The binder covers the open face of a β-sheet on small ribosomal subunit protein bS6, along with the loops beside it. This surface mixes aliphatic and aromatic side chains with charged ones and offers backbone groups for hydrogen bonding.

Target sequence: MNYESTFIISPEVPAEKVEELTAKAVKIIEDSKGTFKTAQQFGKKRFAYPINKLREGSYVYTEFSGSGETINALENFFKFNDLIVRFLTVKVEKKKVVEKKTAKTEPQAVAPQEAKTTNDGGKIK

Starting binder, a helical miniprotein of 81 residues: SEEEEIRILFVEMSGANLSIVKRMYTRVRRFLNYVEGGAPPKAKRKLLKKIRKLARKLRVDPKLMRKLRRLIRKLERKVNQ

Computed backbone of the complex, before any changes:
């Protein structure tokens, strides 16, 4: 299952500590049998209203795959860390384009072989 | 981007009612995928009904509630698109 998680770190936390917290989140994902994909820091952003008397926070976005165990471990880390102001983790739904052919590209063959397999979906194009 | 702005709104709302916020965000993202994919209005209205039901249960700062209501009105305009 693919997931994305966005978390907000308290603004007094310096950039190197933001990186350390992100690395801890990655380690938790991997230790709970998940697979880290990417993380991006978007810097400090102002909130629409004060949260815990803070007017801004540092935003981190990450994508990973894993199980409910992975999600539970990650969210417990966020919940019990005083430097994490807010967090939201949701399942990612992928789009598929039915008429796109190819995608792989391939193009393939007509009706099969390299293919591995297929029969069709194949027609990959 | 619109997707980023929506993500920011929902992360800011995630304080006390994380389960409601997660369920609502998932349905908003699905609604937007339906719009992009050309889903029929009936399917979009069904999602929007669920989003509204969840929004009634949510208690957050009035400024965030106003932003959420604006988002819901924007989604309503996309039902027939």
């Amino acid at each position: 299952m693919n997931y994305e998680s966005t978390f907000i770190i308290s603004p007094e936390v310096p950039a190197e500590k933001v990186e350390e917290l992100t690395a801890k989140a990655v380690k938790i994902i991997e230790d709970s049998k998940g697979t880290f994909k990417t993380a991006q820091q978007f810097g400090k952003k102002r909130f629409a209203y004060p949260i815990n008397k803070l007017r801004e926070g540092s935003y981190v976005y990450t994508e990973f795959s894993g199980s409910g165990e992975t999600i539970n471990a990650l969210e417990n880390f966020f919940k019990f860390n005083d430097l994490i102001v807010r967090f939201l983790t949701v399942k990612v739904e992928k789009k598929k384009v039915v008429e796109k052919k190819t995608a792989k590209t391939e193009p393939q063959a007509v009706a099969p072989q390299e293919a591995k397999t297929t029969n069709d979906g194949g027609k990959i194009k | 981007s619109e997707e980023e702005e929506i993500r920011i709104l929902f992360v800011e709302m995630s304080g006390a009612n994380l389960s409601i916020v997660k369920r609502m965000y998932t349905r908003v993202r699905r609604f937007l995928n339906y719009v992009e994919g050309g889903a029929p209005p009936k399917a979009k209205r069904k999602l929007l009904k669920k989003i509204r039901k969840l929004a009634r249960k949510l208690r957050v700062d009035p400024k965030l509630m106003r932003k959420l209501r604006r988002l819901i009105r924007k989604l309503e305009r996309k039902v027939n698109q």

At the start, binder helix 1 lies across the sheet, with V11 against target T6, I8, R86 and L88. Helix 2 covers target L88 and V90, while helix 4 meets the target loop at A48 and Y49. All structures and changes in binding described here are computed predictions rather than experimental observations. Each variant is made from the working design, meaning the best one so far, and is compared with it.

## Variant 1: K46→R

Binder K46, in helix 3, has no lasting contact with the target. Arginine is predicted to be tolerated, with no gain, and is not kept. It makes no steady contact either, which may explain the indifference, although binder E36 stops packing against target K95.

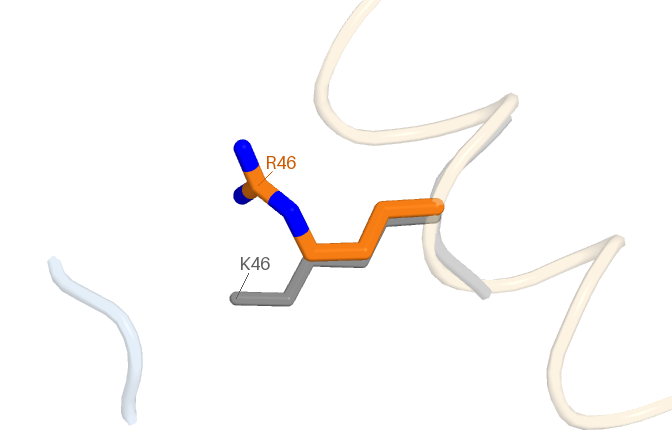
K46→R, with the old side chain in gray and the new in orange; target residues, blue in the close-ups, are too distant to appear here. The close-ups each come from a single predicted structure, whose polar contacts are dashed; the text follows the consensus of the predictions, so the two can differ.

## Variant 2: S14→A

Binder S14, in helix 1, hydrogen-bonds to the backbone of target F87. Predicted affinity holds level with alanine, and serine stays. A14 gives up the hydrogen bond and rests against target L88, so a small nonpolar contact may offset the lost polar one.

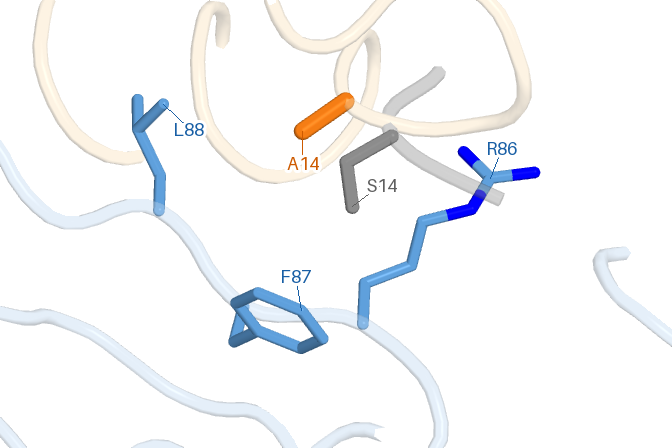
S14→A beside target R86, F87 and L88.

## Variant 3: Y25→Q

In helix 2, binder Y25 hydrogen-bonds to target E4 and lies against L88 and V90. With glutamine the modelled interaction is about as strong, and the working design is unchanged. Q25 retains only the V90 contact. Binder R7 also leaves target T6, and binder E36 leaves target K95. The contacts do not explain why these losses cost so little.

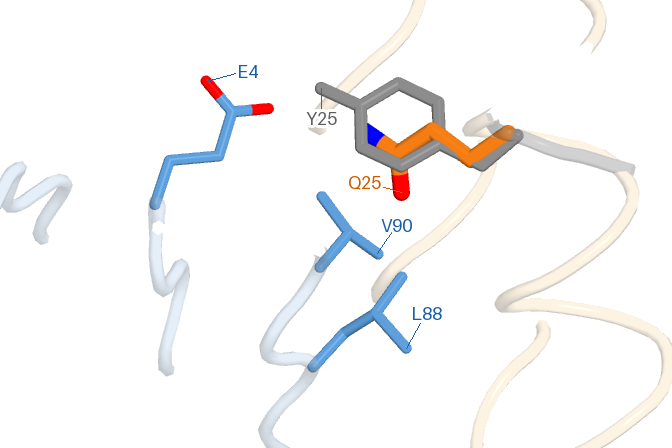
Y25→Q with target E4, L88 and V90.

## Variant 4: K22→F/K63→A

Binder K22, in helix 2, forms a salt bridge with target E75 and touches V90, while K63 in helix 4 grazes target A48. Together the edits are expected to hurt, and neither is kept.

F22 still meets V90 but cannot form the salt bridge, and A63 settles against A48. Among other shifts, binder V21 loses target L88. Losing the charge pair could contribute, but the effects of the two edits cannot be separated.

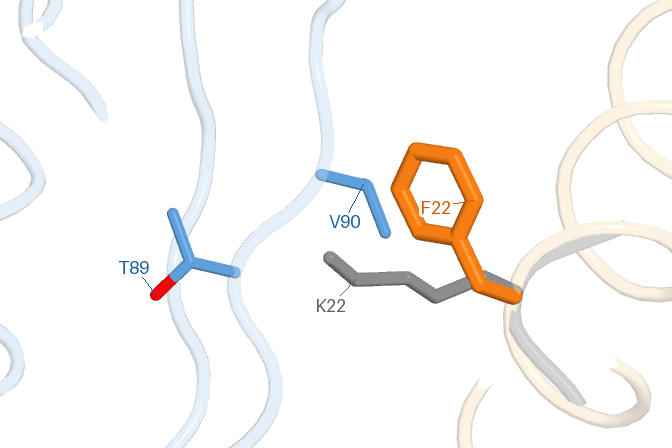
K22→F with target T89 and V90.

## Variant 5: F10→Q

Binder F10, in helix 1, only brushes target L88. Predicted affinity falls sharply with glutamine, so F10 stays. The variant cannot be placed on the target with confidence, leaving no new contacts to interpret. The ring may matter mainly for the binder's own packing, holding the contact helices in position.

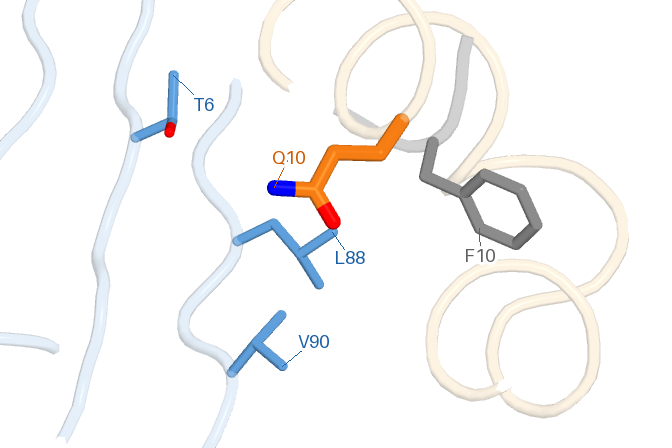
F10→Q with target T6, L88 and V90.

## Variant 6: F10→E

The same binder phenylalanine, at the fringe of target L88, now becomes glutamate. This variant is predicted to bind far more weakly and is dropped. Again no reliable bound arrangement emerges. Neutral and charged polar replacements fare alike, suggesting that the position needs hydrophobic bulk.

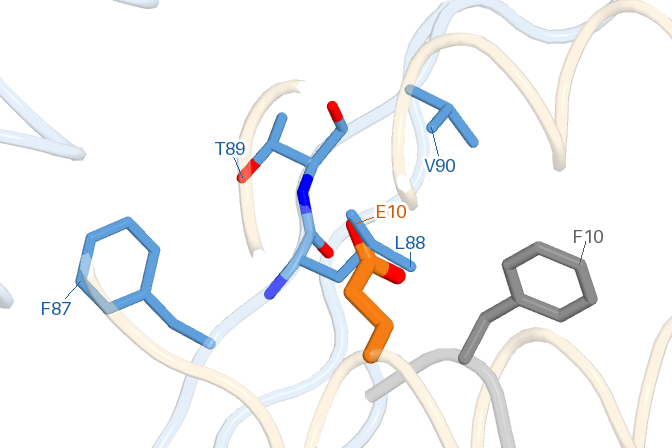
F10→E, laid onto the earlier design's pose, with target F87, L88, T89 and V90.

## Variant 7: E3→D

Binder E3 sits near the start of helix 1 and has no steady partner on the target. Shortening it to aspartate is expected to help, and this becomes the working design.

D3 has no steady partner either, but binder E4 and R7 now lie against target F42, and R7 hydrogen-bonds to target Y61. Packing is lost between R7 and target T6 and between binder Y25 and target L88. Aspartate suits the first turn of a helix, so it may act indirectly by adjusting how this end sits on the sheet.

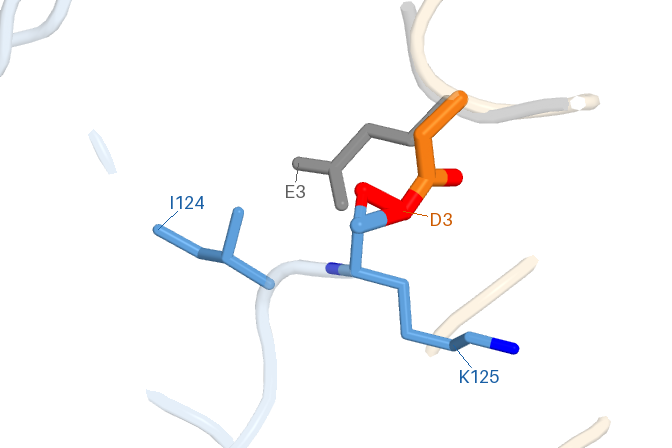
E3→D with target I124 and K125.

## Variant 8: D3→N

Binder D3, which holds no target residue, changes to its neutral counterpart. The modelled interaction gets weaker, and aspartate is retained. N3 makes no lasting contact, and binder Y25 regains target L88. Binder R7, however, loses its salt bridge to target E4, its packing with F42 and its hydrogen bond to Y61. The negative charge at position 3 may help orient R7, one helical turn away.

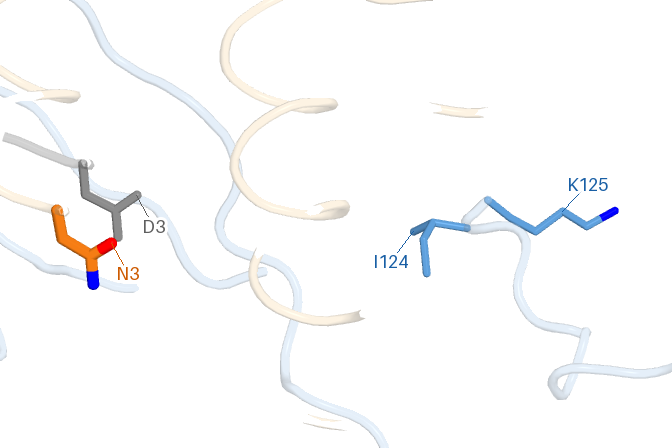
D3→N with target I124 and K125.

## Variant 9: S14→F/N33→Y

In the working design, binder S14 bonds to the backbone of target F87 and touches L88, while N33 in helix 2 skims target E93. The pair of edits is predicted to be severely damaging and is discarded.

F14 leans on target R86 and F87, without the hydrogen bond or the L88 contact. Y33 only just reaches target V92 and E93. A large ring so near the sheet might crowd the interface, though neither edit is tested alone.

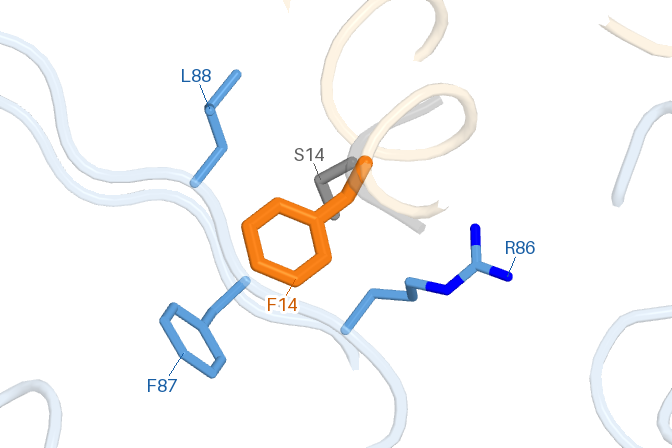
S14→F with target R86, F87 and L88.

## Variant 10: G15→W

Binder G15, in helix 1, makes only glancing contact with target R86. Tryptophan brings a large fall in predicted affinity, so glycine stays. W15 presses against R86, and the backbone of binder E12 loses its hydrogen bond to that arginine. The indole probably displaces R86 from a space that glycine leaves open.

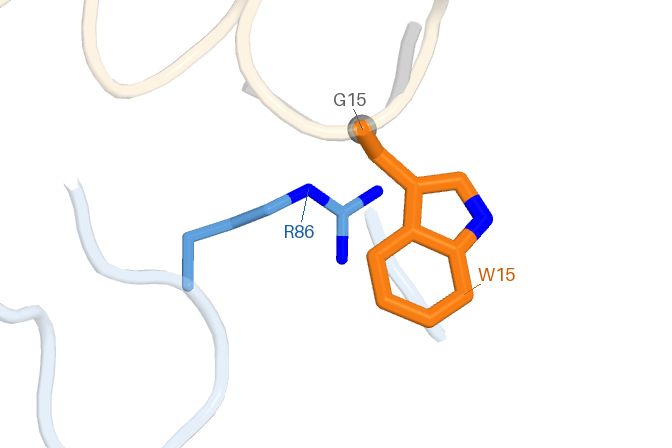
G15→W next to target R86.

## Variant 11: D3→Y

Tyrosine replaces binder D3, which has no persistent target contact. The variant is predicted to bind more weakly and is set aside. Y3 also finds no partner, and the contacts do not account for the result. Taken with glutamate and asparagine, it suggests that this helix end prefers a side chain both short and acidic.

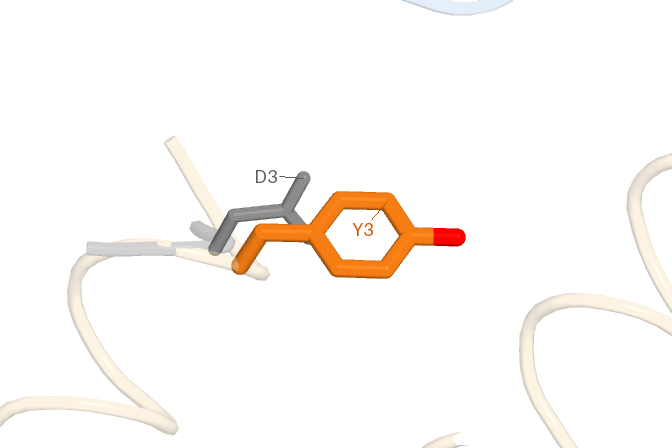
D3→Y, with no target residue near enough to draw.

## Variant 12: E12→Q/K63→A

Binder E12, in helix 1, lies against target F47 and hydrogen-bonds to Y59 and the backbone of A48, while its own backbone bonds to R86. Binder K63 now rests on target A48. The combination is predicted to be advantageous, and both edits enter the working design.

Q12 preserves the glutamate's contacts and adds packing with target I51, and A63 stays against A48. A neutral amide may be easier to bury among these nonpolar groups, and it can donate hydrogen bonds as well as accept them. Still, K63→A appears only in combinations, so neither edit can take the credit alone.

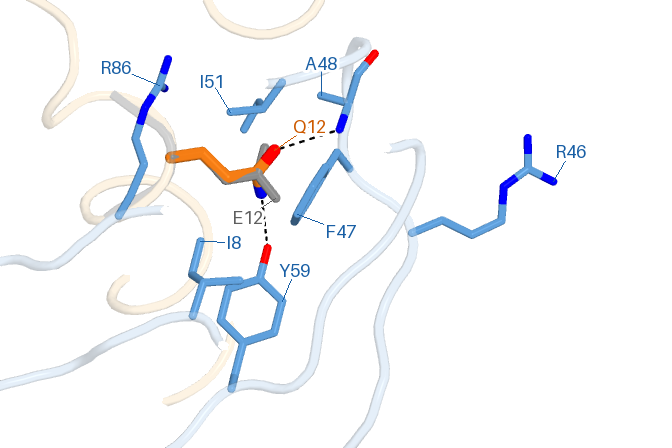
E12→Q among target F47, A48, I51, Y59 and R86.

## Variant 13: E36→R

Binder E36, in helix 2, has no stable target contact at this stage. Reversing its charge leaves predicted affinity essentially unchanged, and the edit is not adopted. R36 is likewise unengaged, as would be expected of a solvent-facing position at the rim.

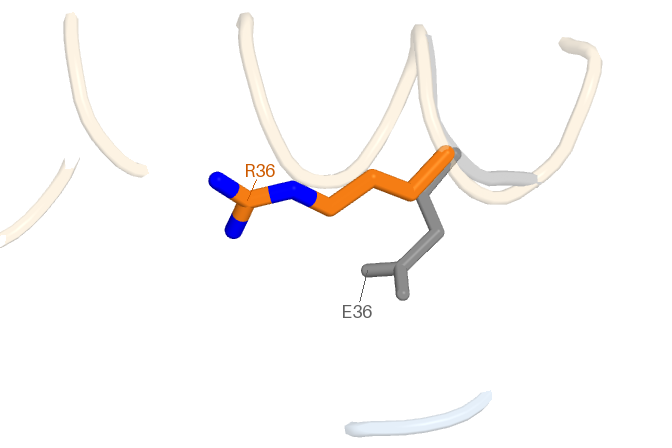
E36→R, with no target residue close enough to show.

## Variant 14: M13→A

Binder M13, in helix 1, scarcely reaches target R86. With alanine the binder is predicted to bind more tightly, and the edit is carried forward. A13 has the same marginal contact, and binder A63 no longer packs against target A48. These contacts offer no explanation, though removing a long, flexible side chain might let the helices settle better.

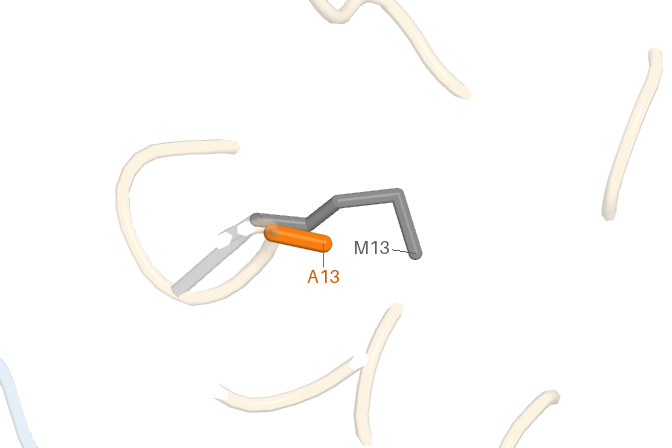
M13→A, with no target residue within drawing range.

## Variant 15: Y25→Q

Binder Y25 now hydrogen-bonds to target E4 and lies against both E4 and V90. In this background glutamine is expected to hurt, and tyrosine remains.

Q25 keeps the hydrogen bond and the V90 contact but loses the packing with E4. Binder R29 gains a salt bridge to target E4, while binder T26 parts from target E93. The same edit is neutral in the starting design, so the ring's value seems to depend on how the rest of the interface is seated.

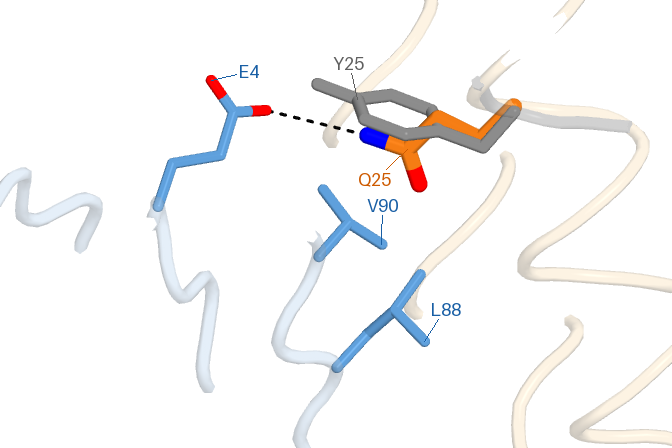
Y25→Q near target E4, L88 and V90.

## Variant 16: E36→R

In the current working design, binder E36 forms a salt bridge with target K95. Arginine is again predicted to be tolerated without benefit, so E36 stays. R36 has no steady contact, while binder R29 pairs with target E4. That pairing may compensate, or the peripheral K95 bridge may simply be worth little.

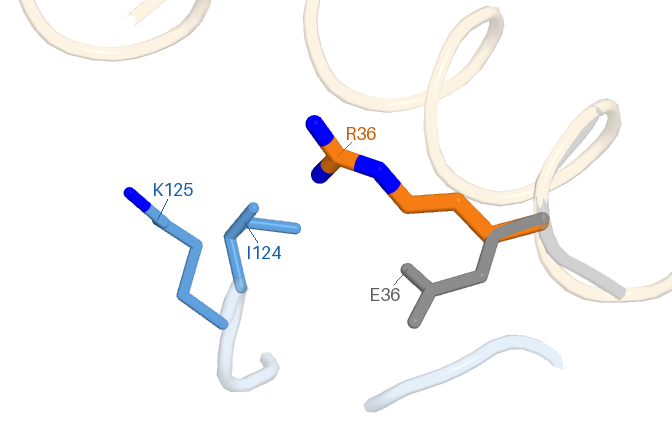
E36→R with target I124 and K125.

## Variant 17: Q12→F

Binder Q12 sits against target F47 and I51 and hydrogen-bonds to Y59 and the A48 backbone. The modelled interaction gets much weaker with phenylalanine, and Q12 is kept.

F12 touches target I8, F47, Y49 and I51 and retains its backbone bond to R86, but the side-chain hydrogen bonds vanish. Binder R7 and I8 lose target F42, and R7 loses its bond to Y61, despite gains elsewhere such as a salt bridge from binder K22 to target E75. The site appears to need a polar partner, and the ring may also shift helix 1.

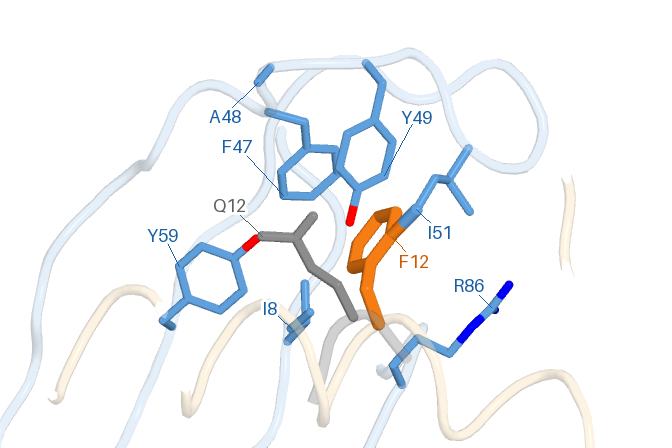
Q12→F among target I8, F47, A48, Y49, I51 and Y59.

## Variant 18: G37→Q

Binder G37, in helix 2, lightly touches target V98. Glutamine makes no appreciable difference to predicted affinity and is not retained. Q37 hydrogen-bonds to the backbone of target K96 and V98. This lysine-rich stretch is probably mobile and well solvated, so bonds to it may yield little.

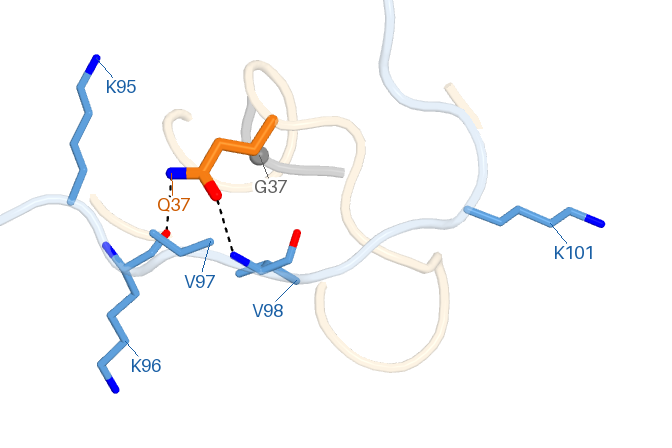
G37→Q with target K95, K96, V97, V98 and K101.

## The resulting design

The best design is variant 14, which carries E3→D/E12→Q/M13→A/K63→A. It is predicted to bind far more tightly than the start, and its interface is modelled with confidence.

Final sequence: SEDEEIRILFVQASGANLSIVKRMYTRVRRFLNYVEGGAPPKAKRKLLKKIRKLARKLRVDPALMRKLRRLIRKLERKVNQ

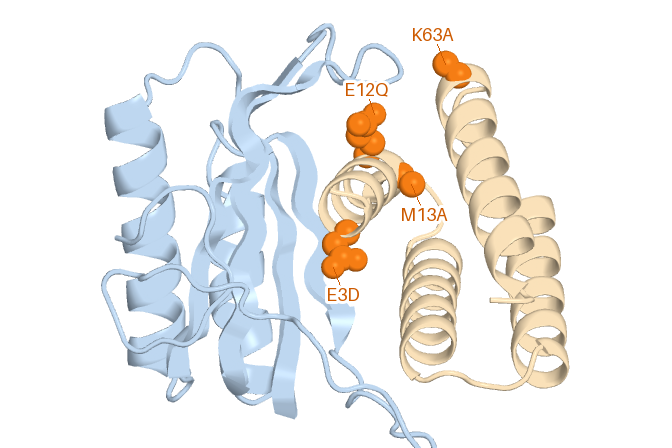
The whole final complex, with the target in pale blue, the binder in pale orange and the side chains that differ from the start as orange spheres.

## What the target wants

The predictions favor a helix laid closely across the sheet, with nonpolar binder I8 against target F42 and Y59, and V11 against the patch around target I8 and L88. Beside them, binder E4 and R7 pair with target K45 and E4, respectively. Position 12 does best with a side chain that can hydrogen-bond to target Y59 and the A48 backbone, glutamine in the best design. Binder V21, K22 and Y25 cover target L88 and V90, while D61, L64 and K67 meet the loop at target A48 and Y49.

Around these contacts, the predictions favor aspartate at binder position 3, phenylalanine at 10, and small residues at 13 to 15. They disfavor polar replacements at 10, an aromatic ring at 12 and bulk at 15, and possibly at 14. The edits tried at peripheral positions 36, 37 and 46 offer no predicted gain, even when they add hydrogen bonds.